The target is a type II toxin-antitoxin system RelE/ParE family toxin from Haloferacales.

Target sequence: MSVARLKETLESLSKTVFEKQFRLDYQDLEDKVQEAVAEAIEELATEYLTEPWNHPQVKYIPDQGEIWRLKIGNQGKDIDHRIFFDINDEGLVFLTVEHRDHAYQS

Starting nanobody, numbered sequentially along the chain: QVQLQESGGGLVQAGGSLRLSCAKSGRTSSIFATGWFRQAPGKEREFVAAISRIRGSTNYADSVKGRFTILRDKGMNTAYLQMNSLEPEDTAVYYCAAGRSRSLTGLEVDFWGQGTQVTVSS

The two are predicted to dock like this:
Amino acid sequence: MSVARLKETLESLSKTVFEKQFRLDYQDLEDKVQEAVAEAIEELATEYLTEPWNHPQVKYIPDQGEIWRLKIGNQGKDIDHRIFFDINDEGLVFLTVEHRDHAYQS
Amino acid sequence: QVQLQESGGGLVQAGGSLRLSCAKSGRTSSIFATGWFRQAPGKEREFVAAISRIRGSTNYADSVKGRFTILRDKGMNTAYLQMNSLEPEDTAVYYCAAGRSRSLTGLEVDFWGQGTQVTVSS
């Protein structure tokens, strides 16, 4: 992927924000997981931007500060992760991404 | 920009209780951790307690464990520090702190409040 193509992709996600903890988590992911996360976020931010709750893998979590969760991958597989995000006037605000085994622990 | 405003400080007798509040405003969606630090006269600012946004995990300084409890409201815009069994050595200016990552230790605090005085008399 060229630098120009990469910049164009980032600009297409103008209604998304990636917070510091998400960036730290993402950088530590294996390449294949990074690709899966990026693909899932692009789908959410383009096909579901106006109604993220319609995405079949999105769930609202009221008990943890009224945030949303996007599930990617399959149970027990290498890719079995949860992306936590908020929805506000900036659009989709991505907070953290963790493997299933760690996503619901302190 | 995030603004933090403390309230609830004051004078209390040893053994008493106080509840501090920290109201957050501005771009609060960027906050991942909220906590409290304190600074007694002539001493360095020290960590007291923190709570994370996603899982609500708490962490406390050893000197306050069992006496202080950090809480947050459901809307996530207000954090509280419930201080019980107060001792004269708890006398300090208490600062609300917030960060954009899980850790609030030291250099990872991104936003500070103005501080509220807590004075514990014997």

All structures and effects described here are computed, not measured by experiment.

Relative to the starting design, Phe32Leu makes the nanobody a better predicted binder. In CDR1, the phenylalanine lies against the target's Gln21, Leu95 and Thr96. Leucine keeps the first two contacts, and binder Ser30 settles against target Glu19, although binder Arg27 loses its salt bridge there. A smaller hydrophobic side chain may fit this spot more comfortably. This mutant becomes the parent, the best design so far, on which further swaps are made.

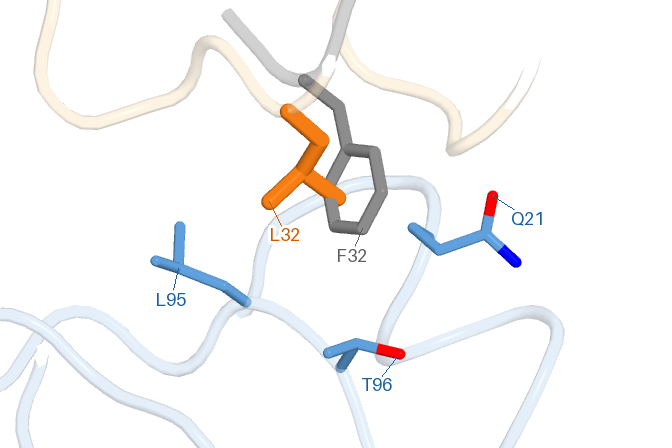
Phe32Leu, with the old side chain in gray, the new one in orange, and target residues Gln21, Leu95 and Thr96 in blue. Here and below, any dashes link polar atoms that lie close in one sampled model; the text counts only contacts that most of the models share.

With Ser30Arg, the parent's predicted affinity is retained. The CDR1 serine only rests against target Glu19, whereas arginine forms salt bridges with Glu19 and Glu90 and reaches Leu95. Binder Arg53, however, loses its salt bridge to target Asp86, so gains and losses may cancel. The parent stays.

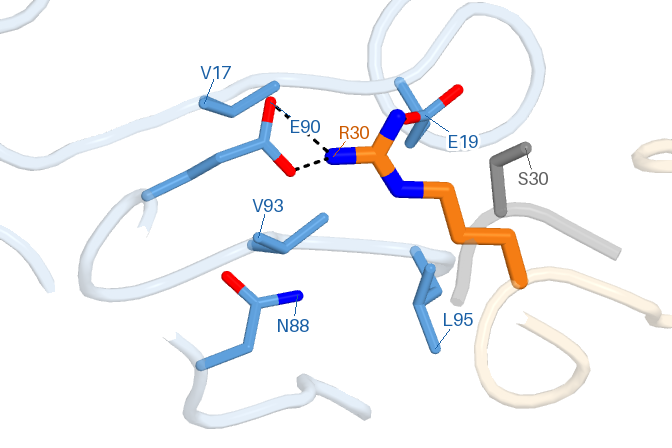
Ser30Arg among target residues Glu19, Glu90 and Leu95.

In CDR3, Ser101Leu sharply decreases predicted affinity. The serine only grazes target Gln21, and the mutant cannot be placed reliably on the target. Losing so slight a contact does not explain the drop. The parent keeps its serine.

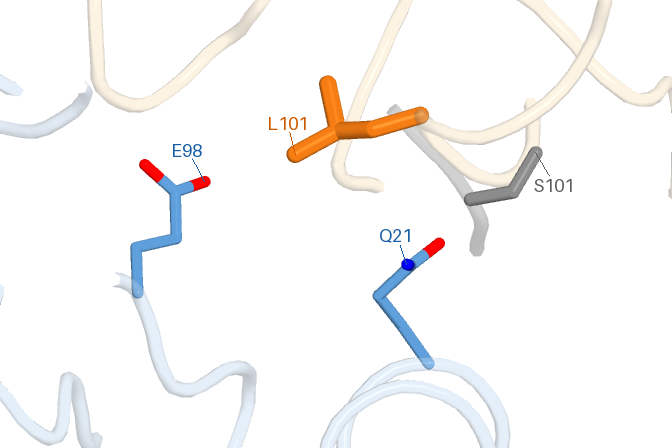
Ser101Leu with target residues Gln21 and Glu98.

Ser57Leu gives a binder predicted to be equivalent to the parent. Both side chains at this CDR2 position lie against Ser106, the target's terminal residue, so the extra hydrophobic bulk finds no new partner. A salt bridge appears between binder Lys74 and target Asp63 without evident benefit, and the swap is not kept.

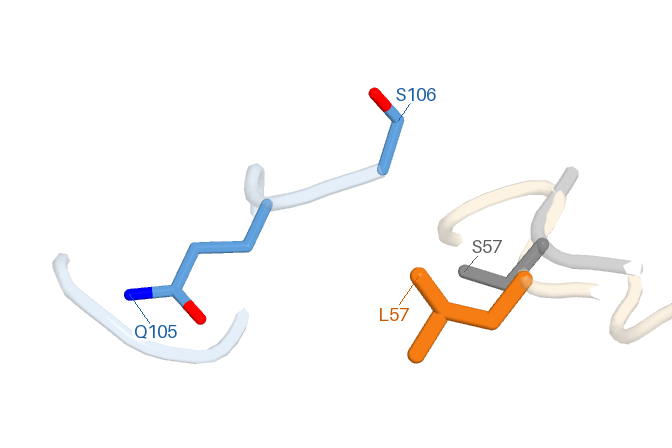
Ser57Leu beside target residues Gln105 and Ser106.

With Ile54Asn, predicted affinity is diminished. The CDR2 isoleucine nestles against the target's Ile67 and Phe84, while its backbone hydrogen-bonds to Gln64. Asparagine gives up these contacts for a hydrogen bond to target Glu98. A polar amide is probably a poor replacement on this hydrophobic patch, and isoleucine stays.

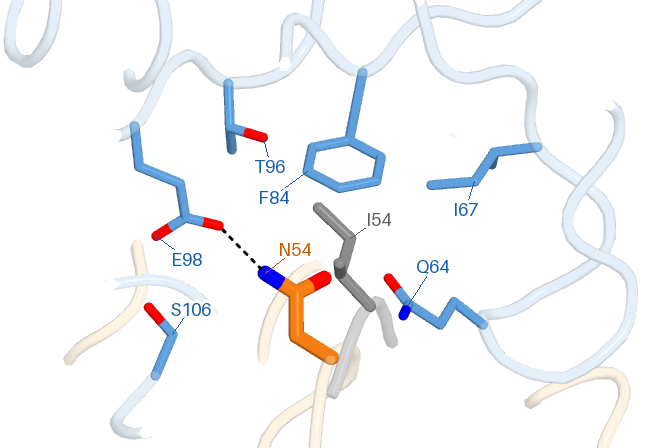
Ile54Asn with target residues Gln64, Ile67, Phe84 and Glu98.

Together, Leu32Arg and Ile54Phe greatly decrease predicted affinity, and the mutant is discarded. In the parent, Leu32 touches target Gln21 and Leu95, and Ile54 touches target Ile67 and Phe84. No dependable model of the mutant complex emerges. A charge beside Leu95 or a bulky ring beside Phe84 could be responsible, but the two cannot be separated.

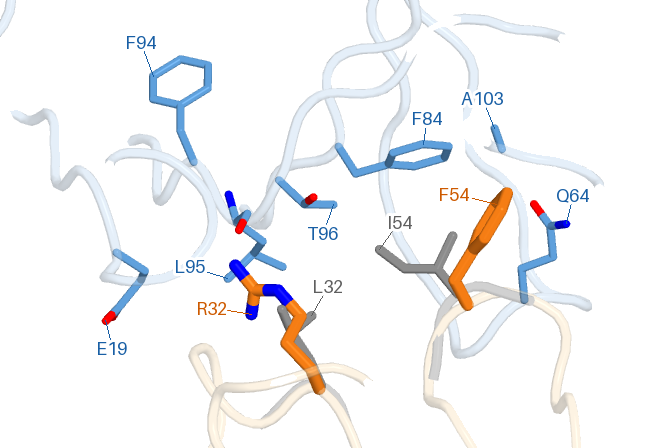
Leu32Arg and Ile54Phe laid onto the parent's pose, near target residues Gln64, Phe84 and Leu95.

Arg53Met with Arg55Met makes a poorer predicted binder than the parent. These CDR2 arginines form salt bridges with the target's Asp86 and Glu98, respectively, and hydrogen-bond to its backbone at Gly65 and Gln105. Methionine is long and flexible but uncharged, so it can replace neither kind of interaction. That may be why the mutant's position on the target is uncertain. Both arginines stay.

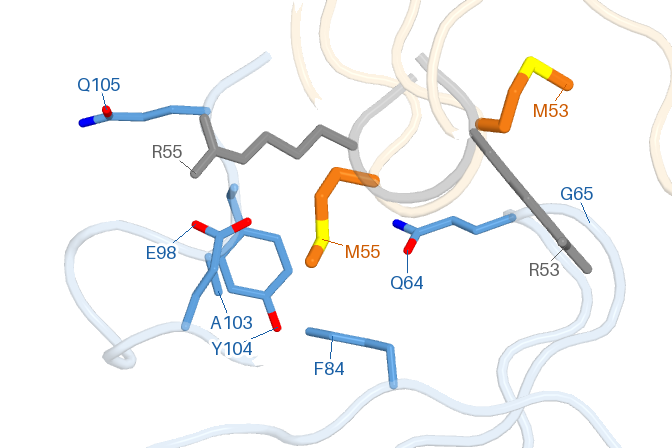
Arg53Met and Arg55Met near target residues Gly65, Glu98 and Gln105.

For Arg53Ser with Ile54Phe, predicted affinity falls far below the parent's. Serine lacks the reach and charge that link Arg53 to target Gly65 and Asp86, while phenylalanine enlarges the side chain facing target Ile67 and Phe84. With no reliable binding geometry to inspect, we cannot apportion the loss. Neither swap is kept.

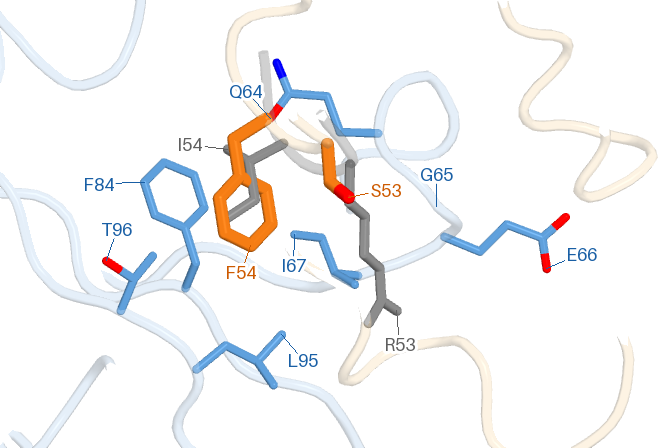
Arg53Ser and Ile54Phe with target residues Gly65, Ile67 and Phe84.

Arg27Pro and Arg100Met together decrease predicted affinity. Arg27, in CDR1, forms a salt bridge with target Glu90, whereas Arg100, in CDR3, only brushes target Glu19 and Gln21. The mutant's placement is uncertain. The missing salt bridge and proline's constraint on the backbone are plausible causes, though neither swap is tested alone. The parent is unchanged.

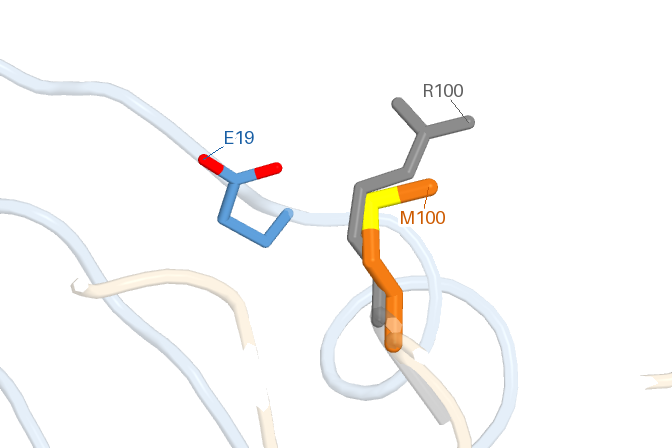
Arg100Met near target residue Glu19.

Ser101Leu with Leu107Ser makes a better predicted binder than the parent. Where Ser101 only grazed target Gln21, leucine now rests against both Lys20 and Gln21 in a target helix. Binder position 107, also in CDR3, makes no lasting target contact with either side chain. Recall that Ser101Leu alone fared far worse: Ser107 changes its effect, perhaps by letting the loop arrange itself differently. Both swaps enter the new parent.

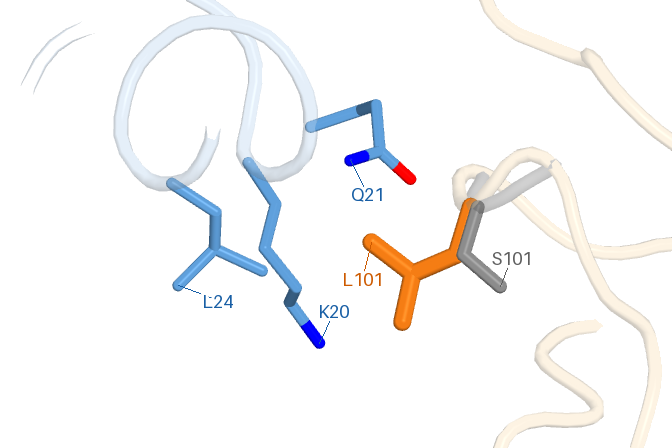
Ser101Leu against target residues Lys20, Gln21 and Leu24.

With Glu108Gln, predicted affinity holds at the parent's level. Neither side chain at this CDR3 position engages the target consistently, which fits the lack of effect from removing the charge. The parent keeps Glu108.

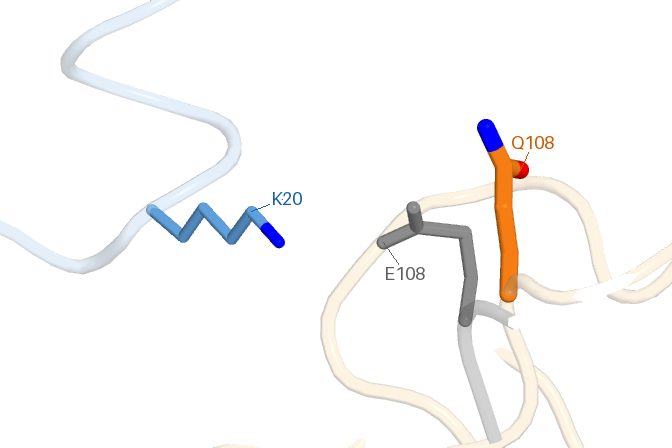
Glu108Gln with target residue Lys20.

Combining Ser29Ile and Arg53Ser strongly decreases predicted affinity. In the parent, both positions meet target Asp86, Ser29 by close contact and Arg53 by a salt bridge. The mutant, which has no trustworthy bound model, puts a branched hydrophobic group near that carboxylate and removes its positive partner. Either could be costly, and both swaps are dropped.

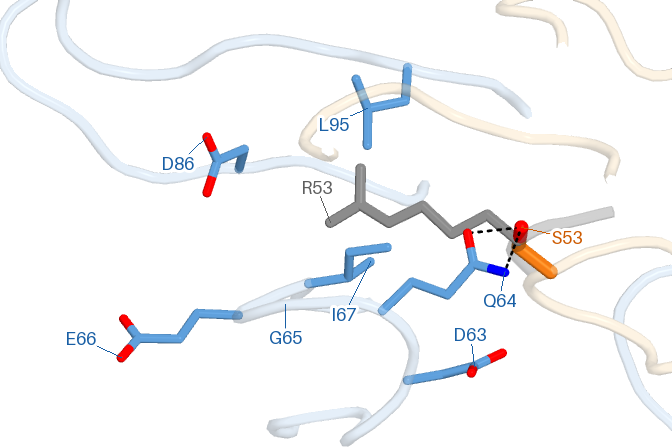
Arg53Ser with target residues Gly65, Ile67 and Asp86.

Ile54Phe with Arg102Gly yields a poorer predicted binder than the parent. Phenylalanine keeps the contacts with target Ile67, Phe84 and Thr96 and extends to Leu95, so the ring can be accommodated. Glycine in CDR3 preserves the backbone hydrogen bond to target Gln21, but loses the arginine's salt bridges to Asp25 and Glu98 and its hydrogen bond to Thr96. Losing that network is the likelier cause, although the swaps are not separated. The parent stands.

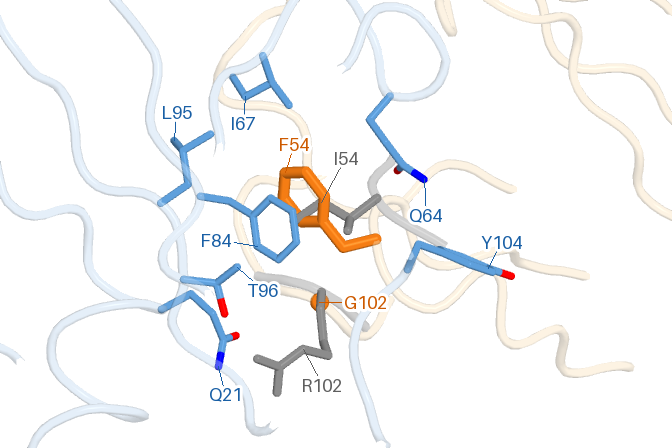
Ile54Phe and Arg102Gly among target residues Gln21, Ile67, Phe84, Leu95 and Thr96.

With Arg53Phe and Arg55Leu, predicted affinity is diminished. Both new side chains find partners on the target: Phe53 meets Gln64 and Ile67, and Leu55 meets His102, Ala103 and Gln105. But the salt bridges to target Asp86 and Glu98 are gone, and binder Leu32 loses touch with target Leu95. Nonpolar contact apparently does not compensate, so the arginines remain.

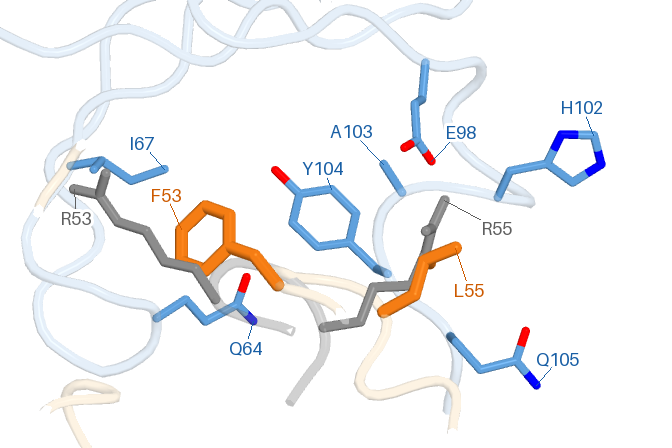
Arg53Phe and Arg55Leu with target residues Gln64, Ile67, Glu98, His102 and Gln105.

Ser30Arg and Leu32Phe together cause a large decrease in predicted affinity. The parent's Ser30 skims target Glu19 and Leu95, and Leu32 lies against target Gln21 and Leu95. The mutant cannot be positioned with confidence. On earlier parents, Arg30 was neutral and Phe32 was inferior to leucine; together, the two large side chains may crowd Leu95. Neither is carried forward.

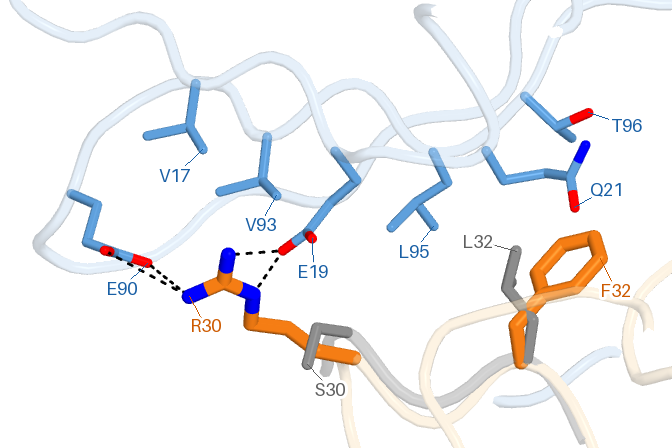
Ser30Arg and Leu32Phe around target residues Glu19, Gln21 and Leu95.

Arg100Asn with Glu108Tyr makes a poorer predicted binder than the parent. Binder position 100 only brushes target Gln21 before and after, and position 108 remains without a stable partner. Framework Met76 even gains a contact with target Gly65. The contacts do not explain this loss, and the parent stays.

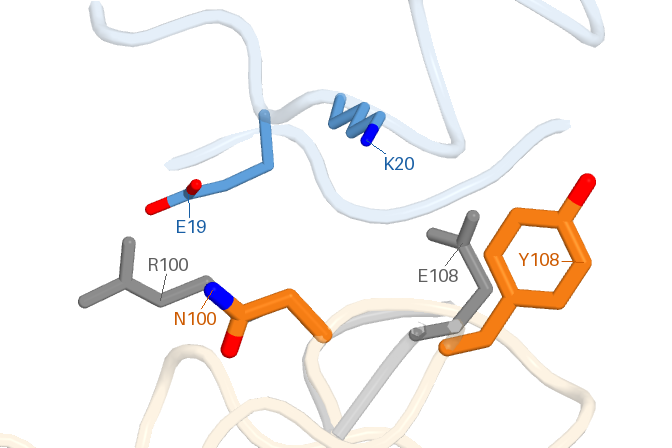
Arg100Asn and Glu108Tyr with target residues Glu19 and Lys20.

With Ser29Gly and Arg100Leu, predicted affinity is greatly improved over the parent. Glycine has only faint contact with target Asp86, which the serine touched closely, and with Leu95. Leu100 grazes target Gln21 just as arginine did. The gains appear elsewhere: binder Ser30 hydrogen-bonds to target Glu19, and binder Arg53 to the backbone of target Gln64. Glycine may let CDR1 settle better, and leucine removes a positive charge near target Lys20, but neither can be credited alone. Both swaps are kept.

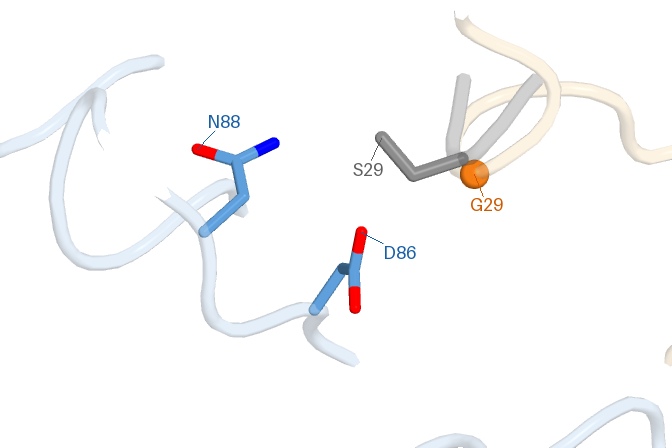
Ser29Gly beside target residues Asp86 and Asn88.

This mutant is the best design overall, carrying Ser29Gly, Phe32Leu, Arg100Leu, Ser101Leu and Leu107Ser. It is predicted to bind far better than the starting nanobody, with moderate confidence in the modelled interface.

Final sequence: QVQLQESGGGLVQAGGSLRLSCAKSGRTGSILATGWFRQAPGKEREFVAAISRIRGSTNYADSVKGRFTILRDKGMNTAYLQMNSLEPEDTAVYYCAAGLLRSLTGSEVDFWGQGTQVTVSS

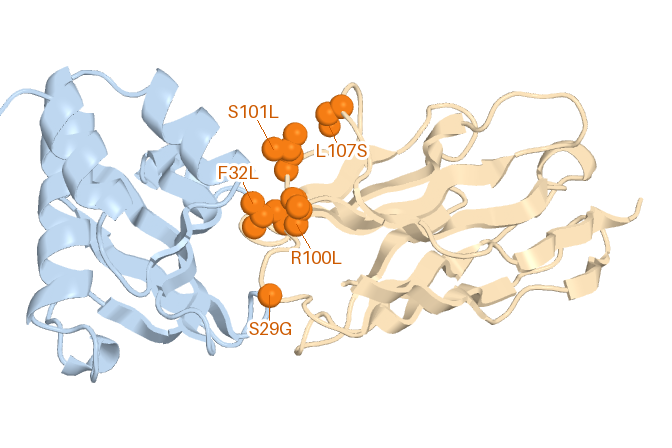
The final complex, with the target in pale blue, the binder in pale orange, and side chains that differ from the start as orange spheres.

The predictions favor a binder that combines positive charges for the target's acidic residues with medium-sized hydrophobic side chains. In the final model, binder Arg27 pairs with target Asp89 and Glu90, Arg55 with Glu98, and Arg102 with Asp25 and Glu98. Binder Arg53 hydrogen-bonds to the target backbone at Gln64 and Gly65, no longer pairing with Asp86, and binder Asp110 complements target Lys20. For nonpolar contact, the predictions favor binder Leu32 against target Gln21 and Leu95, Ile54 against Phe84, and Leu101 against Lys20 and Gln21, with Ser107 accompanying Leu101. They also favor Gly29 together with Leu100, and a small polar Ser30 suffices at target Glu19.

They argue against asparagine at binder position 54, bulky or charged residues at 32, and replacing the arginines at 27, 53, 55 or 102, although those arginines were only changed in paired swaps. An extra charge at 30 or a larger hydrophobic group at 57 brings no predicted gain.